Side-chain replacements in a minibinder against a bacterial addiction module antitoxin

The target was a bacterial addiction module antitoxin, with this sequence: MKPYFTEHFKRQLKKLQKKFPHIREDLLIKINHVDLSHEVHIGESVYKIRIKSRDMQKGSSGGFRSYLLLYRLKDLLVPLTIYAKNQKETISEEDLQNHVCETIGELLELFQH

The starting binder was a 70-residue miniprotein: MTEKEREEYEKIAEDLVLEFLRKAGRKMSRKKAARLLKKIYKKLKKRFSGKELIVVFNMAARIFPDIASQ

Backbone model:
């Protein structure tokens, strides 16, 4: 299973990188060691993960939250969204499902051939 | 959730995906696919709530690219 970063996700990451210069490295460390059997399962194909931030205070409670989509058609692990816990308590269910819709739309257009 | 309930939800999700894709024609842009999935979510929201809505919609979201990519 390989990580894949959509343009939808890259735009979100770029905005956060302005405040958190090491966010890309922090994300890659987590994704490269993720074991989905130990992560919070939100539905059939969506997992919630916690990301430690070297730019924030110690502990995962203040880091980032991200949701990952398991896109089985292409065997990809695809981040849907990411947010800083110190900027936002959580995201709404509707916002999460919107990220799913946008992400699947991009992946389908990219790989439908 | 029982296996029977899971099968029922999957059938509902699949039927809805087929309904929306049948109307959409062959070419699927990013924006069209996202819009159709959002419409599916809104229709499921009329019938399901809470955890059931999340489960059934995620089933539809899993099934959608499989059928659309045929």
């Amino acid at each position: 299973m390989k990580p894949y970063f959509t343009e939808h996700f890259k735009r979100q990451l770029k905005k956060l990188q302005k405040k958190f210069p090491h966010i890309r490295e922090d994300l890659l460390i987590k994704i490269n060691h993720v074991d989905l059997s130990h992560e919070v399962h939100i539905g059939e194909s969506v997992y919630k993960i916690r990301i430690k931030s070297r730019d924030m205070q110690k502990g995962s409670s203040g880091g980032f939250r991200s949701y990952l989509l398991l896109y089985r058609l292409k065997d990809l692990l695809v981040p849907l969204t990411i947010y800083a816990k110190n900027q936002k308590e959580t995201i709404s269910e509707e916002d999460l499902q919107n990220h799913v819709c946008e992400t699947i739309g991009e992946l389908l257009e990219l790989f439908q051939h | 959730m029982t296996e029977k309930e899971r099968e029922e939800y999957e059938k509902i999700a699949e039927d809805l995906v087929l309904e929306f894709l049948r109307k959409a024609g062959r070419k699927m842009s990013r924006k069209k696919a996202a819009r159709l999935l959002k419409k599916i979510y809104k229709k499921l929201k009329k019938r399901f709530s809470g955890k059931e809505l999340i489960v059934v919609f995620n089933m539809a979201a899993r099934i959608f690219p499989d059928i659309a990519s045929q």

All structures and binding changes were computational predictions, and none was measured in the laboratory.

The first variant combined p.Ala34Leu in the binder's second helix with p.Phe64Met in its third. Ala34 had rested against the target's Glu102, and Phe64 against its Leu108. The modelled interface deteriorated sharply, with no reliable binding pose, so the starting design remained the baseline, the best design to that point. Crowding at position 34 or loss of the aromatic ring at 64 could have been responsible.

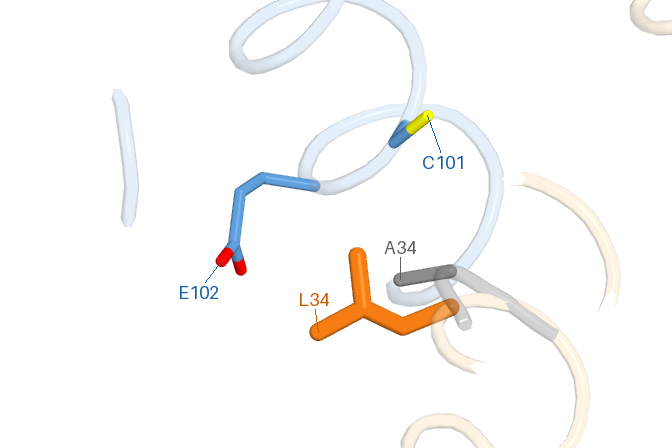
The binder's p.Ala34Leu beside target Cys101 and Glu102, with the old side chain gray, the new one orange and target residues blue. Dashes in these pictures mark polar contacts in a single prediction; the text counts only contacts that most of the models share.

The next variant paired p.Ala34Ser with p.Pro65Leu, a third-helix site where proline had touched the target's Tyr71 and Ile104. This pair was predicted to strengthen binding and became the baseline. Ser34 hydrogen-bonded to target Glu102, while Leu65 kept the proline's partners and also reached Leu107 and Leu108. A small hydroxyl suits an acidic neighbour, and leucine offers more hydrophobic surface and better helix geometry than proline, so either replacement may have contributed.

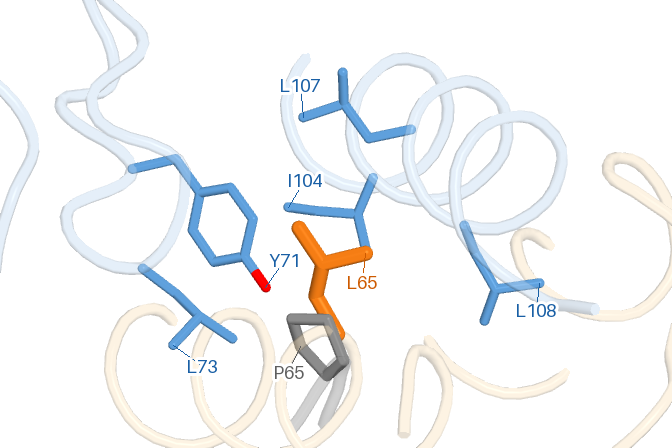
p.Pro65Leu with target Tyr71, Leu73, Ile104, Leu107 and Leu108.

In the third helix, p.Asn58Leu removed an asparagine that had touched target Glu44 and hydrogen-bonded to the backbone of Gly43. The modelled interface improved, and the replacement was carried forward into the baseline. Leu58 lay across the target's Ile42, Gly43, Glu44 and Val46. Covering this largely nonpolar strand surface was probably worth more than the lost hydrogen bond.

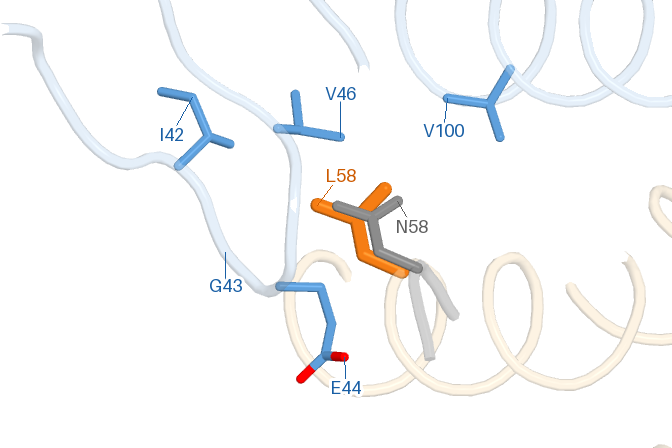
p.Asn58Leu with target Ile42, Gly43, Glu44, Val46 and Val100.

Two second-helix replacements, p.Ala33Leu and p.Leu37Ala, were then combined. Ala33 had only grazed target Gly105 and Leu108, whereas Leu37 had sat against Cys101 and Ile104. Predicted binding was essentially unchanged, and neither was retained. Leu33 reached the target's Leu108 and Glu109, and Ala37 still met both of the leucine's partners. Added bulk at one site may have offset its removal at the other.

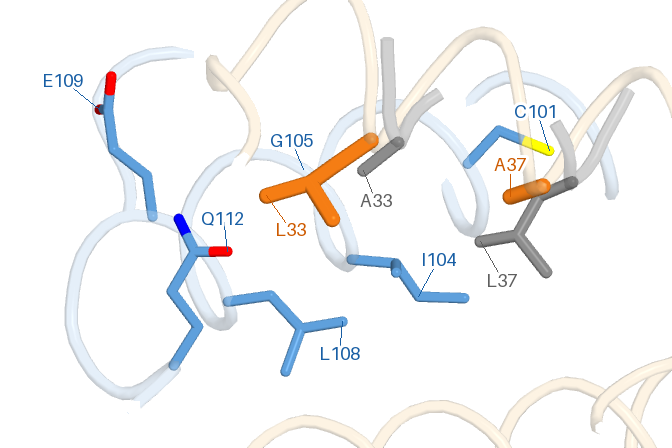
p.Ala33Leu and p.Leu37Ala with target Cys101, Ile104, Gly105, Leu108 and Glu109.

Further along that helix, p.Tyr41Phe deleted the hydroxyl from a residue that had hydrogen-bonded to target Glu94 and leaned on Gln97. The replacement was predicted to be harmless but brought no gain, so the baseline stood. Phe41 retained the Gln97 contact, which suggested that the hydrogen bond to Glu94 contributed little.

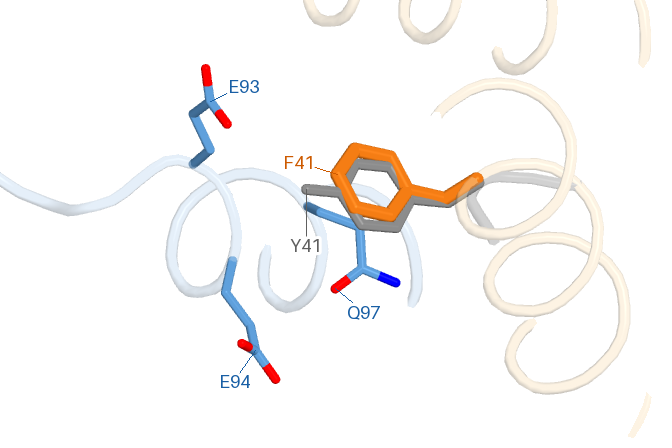
p.Tyr41Phe with target Glu93, Glu94 and Gln97.

With p.Leu37Tyr, an aromatic ring took the place of the leucine facing target Cys101 and Ile104. Binding was predicted to weaken, and the variant was dropped. Tyr37 additionally reached the target's Val100, but the binder's Ser34 and Lys38 lost their polar links to Glu102, and Lys38 its hydrogen bond to Asn98. The larger side chain may have shifted the helix away from those partners.

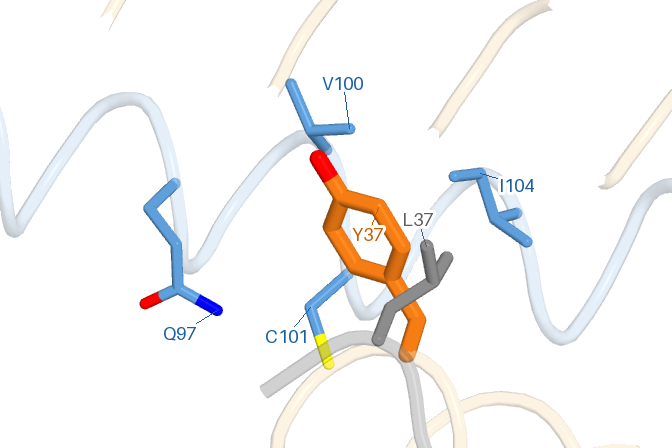
p.Leu37Tyr with target Gln97, Val100, Cys101 and Ile104.

The following variant joined p.Leu37Phe, at the same Cys101 and Ile104 contact, to p.Ala61Ile, where a third-helix alanine had been only marginally near target Val100 and Ile104. The pair was predicted to be very harmful and was rejected. Ile61 met both residues, but Phe37 kept only Ile104, and the binder's Ser34 lost Cys101 and Glu102. Two enlarged side chains probably overfilled one patch, although their effects were not separated.

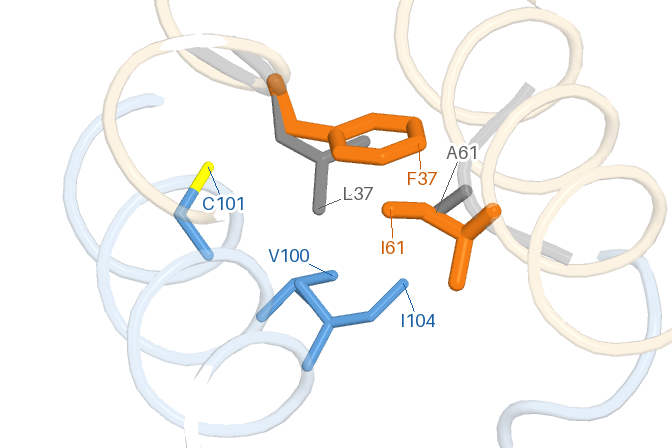
p.Leu37Phe and p.Ala61Ile with target Val100, Cys101 and Ile104.

The replacement p.Ile54Val shortened a third-helix residue that had rested on target Glu93. The modelled interface neither improved nor deteriorated appreciably, and the baseline was kept. Val54 made the same contact, so the extra carbon of isoleucine appeared dispensable beside this acidic residue.

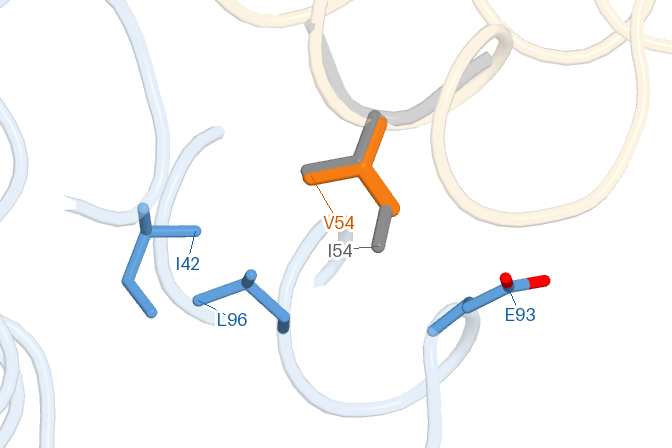
p.Ile54Val with target Ile42, Glu93 and Leu96.

Next, p.Arg30Lys and p.Tyr41Asn altered well-separated sites on the second helix. Arg30 had lain along target Gly105, Glu106 and Glu109, forming a salt bridge and a backbone hydrogen bond with the last, while Tyr41 had engaged Glu94 and Gln97. No clear change in binding was predicted, and the pair was not adopted. Lys30 kept the packing and backbone bond, but lacked the salt bridge and sat near the target's like-charged Arg11. Asn41 hydrogen-bonded to Gln97, perhaps compensating for the missing ring.

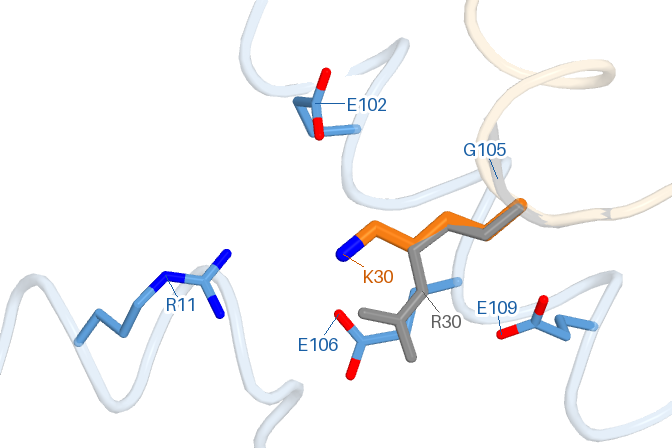
p.Arg30Lys with target Arg11, Glu102, Gly105, Glu106 and Glu109.

A positive charge was introduced by p.Leu58Arg, where leucine had covered target Ile42, Gly43, Glu44 and Val46. This was predicted to weaken binding greatly, and leucine stayed. Arg58 formed a salt bridge with target Glu93 and a hydrogen bond to the Ile42 backbone, but no longer covered Gly43 or Val46. As with asparagine, polar bonds seemed a poor substitute for hydrophobic packing here.

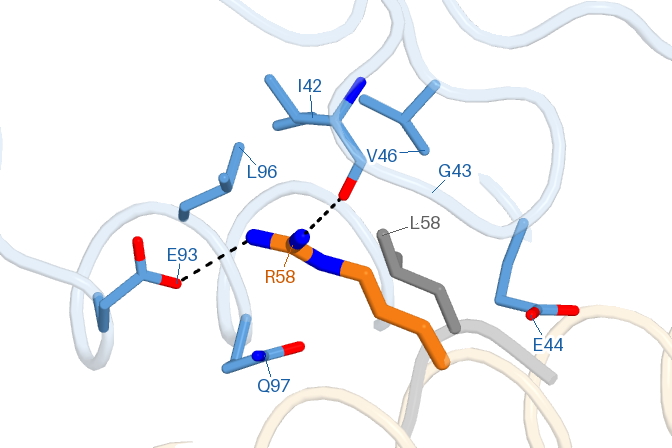
p.Leu58Arg with target Ile42, Gly43, Glu44, Val46 and Glu93.

Another variant carried p.Arg26Tyr, in the loop before the second helix, and p.Ala68Gly, late in the third. Arg26 had brushed target Gln112, and Ala68 had touched Leu108. The modelled interface deteriorated severely, and the variant was discarded. No dependable pose remained to show why. Glycine removes a methyl contact and tends to destabilize helices, but the loop replacement could also have been at fault.

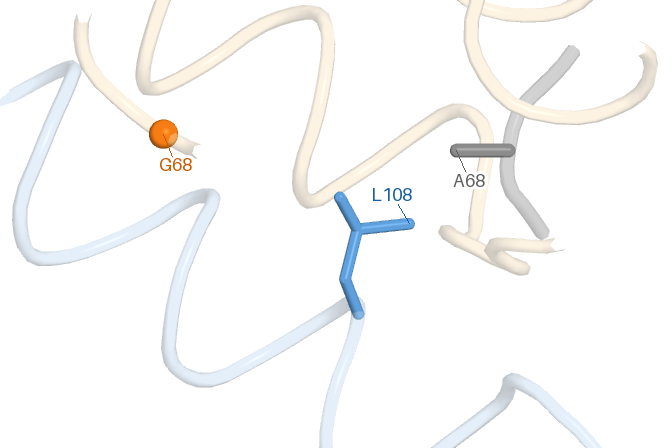
p.Ala68Gly near target Leu108, overlaid on the baseline's pose.

The replacements p.Arg26Lys and p.Leu37Val involved the same faint loop contact with target Gln112 and the leucine against Cys101 and Ile104. Together they were predicted to be strongly harmful and were set aside. Again the complex could not be modelled with confidence. Branched valine fits helices less well than leucine or alanine, but both variants that altered Arg26 had lost their pose, so its role could not be excluded.

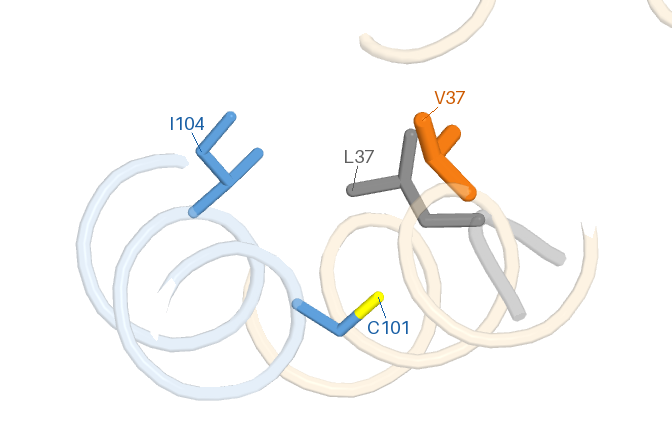
p.Leu37Val near target Cys101 and Ile104, overlaid on the baseline's pose.

In the same loop, p.Lys27Ala trimmed a side chain that had scarcely reached target Gln112. Predicted binding stayed about level, leaving the baseline in place. Ala27 had no persistent target contact, and the binder's Met28 lost its backbone hydrogen bond to Gln112. Neither that bond nor the lysine seemed to matter much.

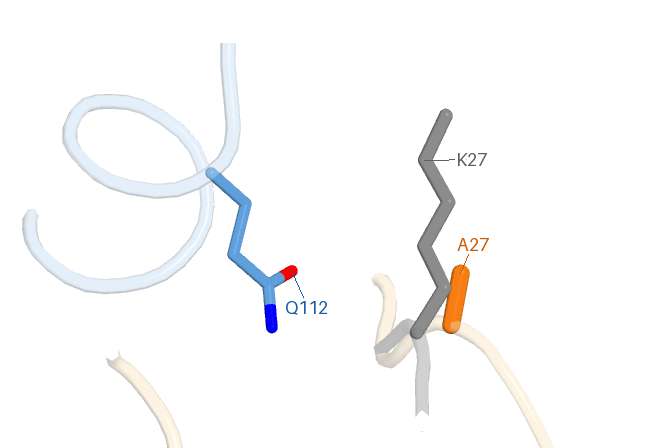
p.Lys27Ala with target Gln112.

Two third-helix rings were exchanged in p.Phe57Val and p.Phe64Leu. Phe57 had pressed against target Gln97 and Val100, and Phe64 against Ile104 and Leu108. The combination was predicted to weaken binding and was not kept. Val57 made only glancing contact with Gln97, and Leu64 held Leu108 alone. The smaller side chains probably left the target helix less well covered, although the cost could not be assigned to either one.

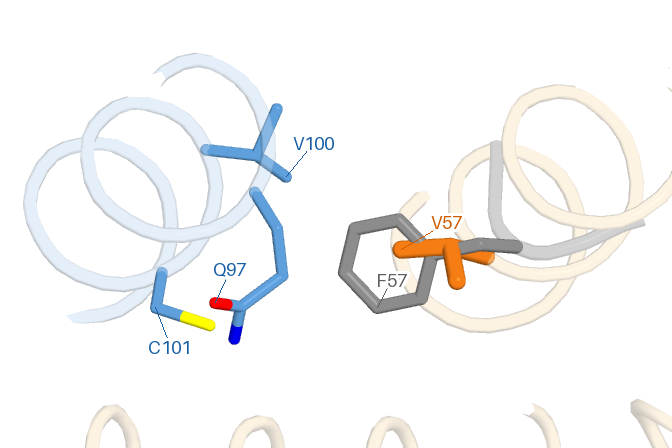
p.Phe57Val with target Gln97, Val100 and Cys101.

The single replacement p.Leu37Glu put an acid where leucine had met target Cys101 and Ile104. A large deterioration of the modelled interface followed, and the baseline was unchanged. Glu37 still touched both residues, so the likely cost was burying a carboxylate against a nonpolar patch on an otherwise acidic helix.

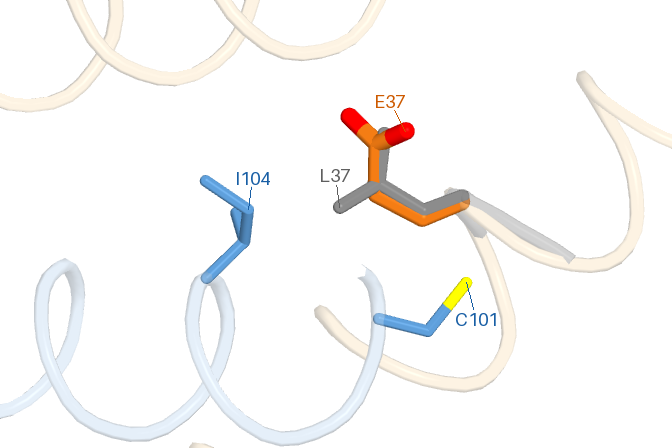
p.Leu37Glu with target Cys101 and Ile104.

Near the binder's C terminus, p.Ala68Leu was combined with p.Ser69Ala. Ala68 had contacted target Leu108, and Ser69 had hydrogen-bonded to Tyr71. The pair was predicted to be neutral and went no further. Leu68 stayed on Leu108 and added a backbone hydrogen bond to Gln112, while Ala69 touched Phe111. These gains may have been balanced by the loss of the serine's bond and of backbone bonds from binder residues 28 and 30.

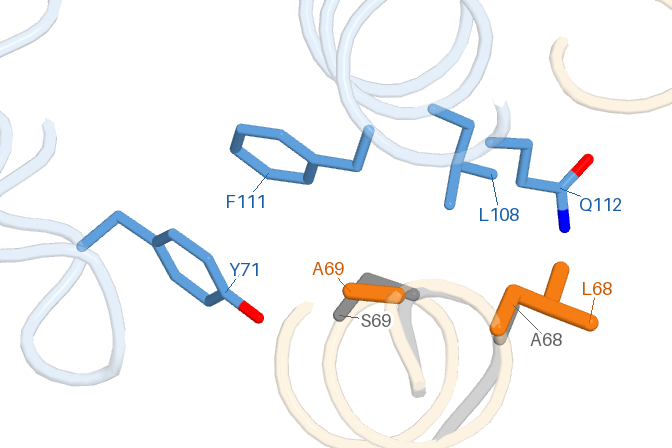
p.Ser69Ala and p.Ala68Leu with target Tyr71, Leu108, Phe111 and Gln112.

Also in the third helix, p.Val55Ala and p.Asp66Glu changed a valine that had skimmed target Ile42 and an aspartate beside Leu73. The modelled interface was much as before, and neither replacement was taken up. Ala55 had no stable partner, and Glu66 preserved the Leu73 contact, consistent with both sites being peripheral.

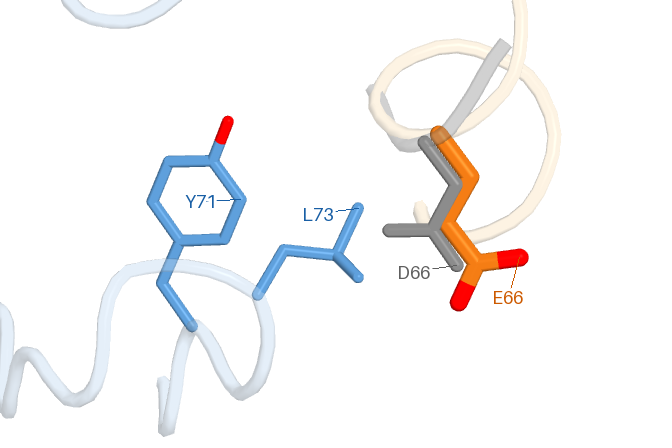
p.Asp66Glu with target Tyr71 and Leu73.

On its own, p.Ala68Ile enlarged the alanine facing target Leu108. It was predicted to be neither helpful nor harmful, so alanine was retained. Ile68 touched the same leucine, and the binder's Leu65 and Ser69 reached Phe111, but Arg30 lost its polar bonds to Glu109. The site appeared to accommodate extra bulk without net benefit.

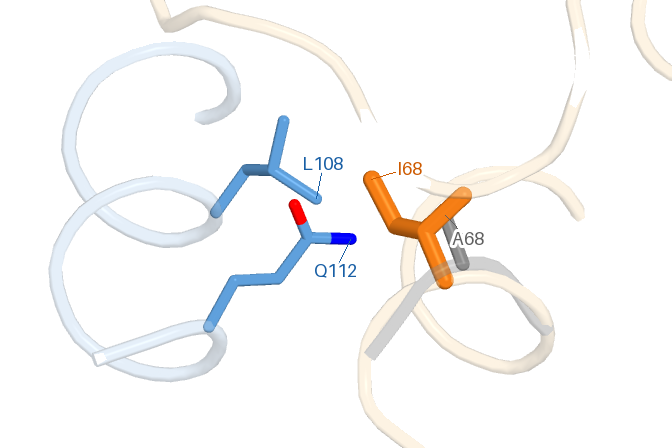
p.Ala68Ile with target Leu108 and Gln112.

In the second helix, p.Lys38Tyr removed a lysine that had touched target Cys101, hydrogen-bonded to Asn98 and formed a salt bridge with Glu102. The predicted effect on binding was negligible, and the baseline was kept. Tyr38 settled against Gln97 instead, and the binder's Ser34 switched its hydrogen bond from Glu102 to the Cys101 backbone. The lysine's polar contacts therefore seemed replaceable.

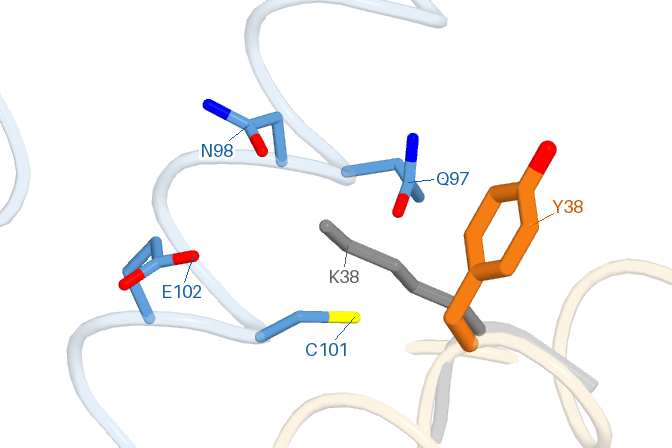
p.Lys38Tyr with target Gln97, Asn98, Cys101 and Glu102.

The best design overall carried p.Ala34Ser, p.Asn58Leu and p.Pro65Leu. It had a confidently modelled interface and was predicted to bind far more strongly than the starting design. Its sequence was: MTEKEREEYEKIAEDLVLEFLRKAGRKMSRKKASRLLKKIYKKLKKRFSGKELIVVFLMAARIFLDIASQ

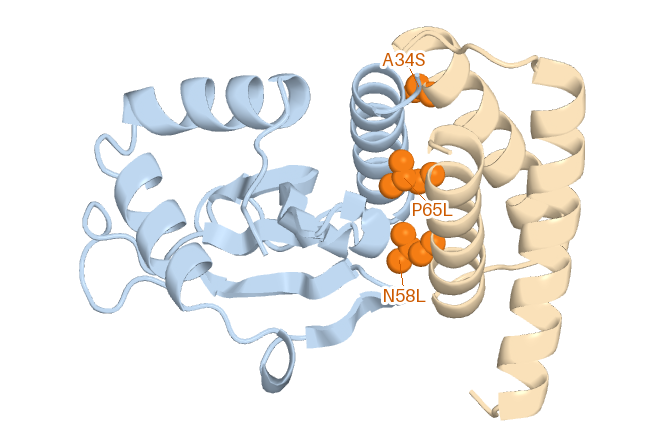
The final complex, with the target pale blue, the binder pale orange and side chains that differ from the start shown as orange spheres.

Overall, the predictions favored well-fitted hydrophobic side chains on the target helix from Gln97 to Leu108 and on the neighbouring strands. The clearest preference was for leucine at binder position 58, over target Ile42 to Val46, rather than asparagine or arginine. Leucine at 65, against Tyr71, Ile104, Leu107 and Leu108, was favored jointly with a small serine at 34 beside Glu102. Position 37, facing Cys101 and Ile104, suited leucine, with alanine tolerated alongside Leu33. The phenylalanines at 57 and 64 appeared worth keeping, on evidence from paired replacements.

The predictions were more permissive at binder positions 27, 30, 38, 41, 54, 55, 66 and 69, where individual hydrogen bonds and salt bridges could be lost or exchanged, and at 68, which accepted larger aliphatic residues. They argued against arginine at 58 and against glutamate or tyrosine at 37. Leu34, Met64, Phe37, Val37, Ile61, Gly68 and replacements of Arg26 were also disfavored, although only in combinations that left their individual effects unresolved.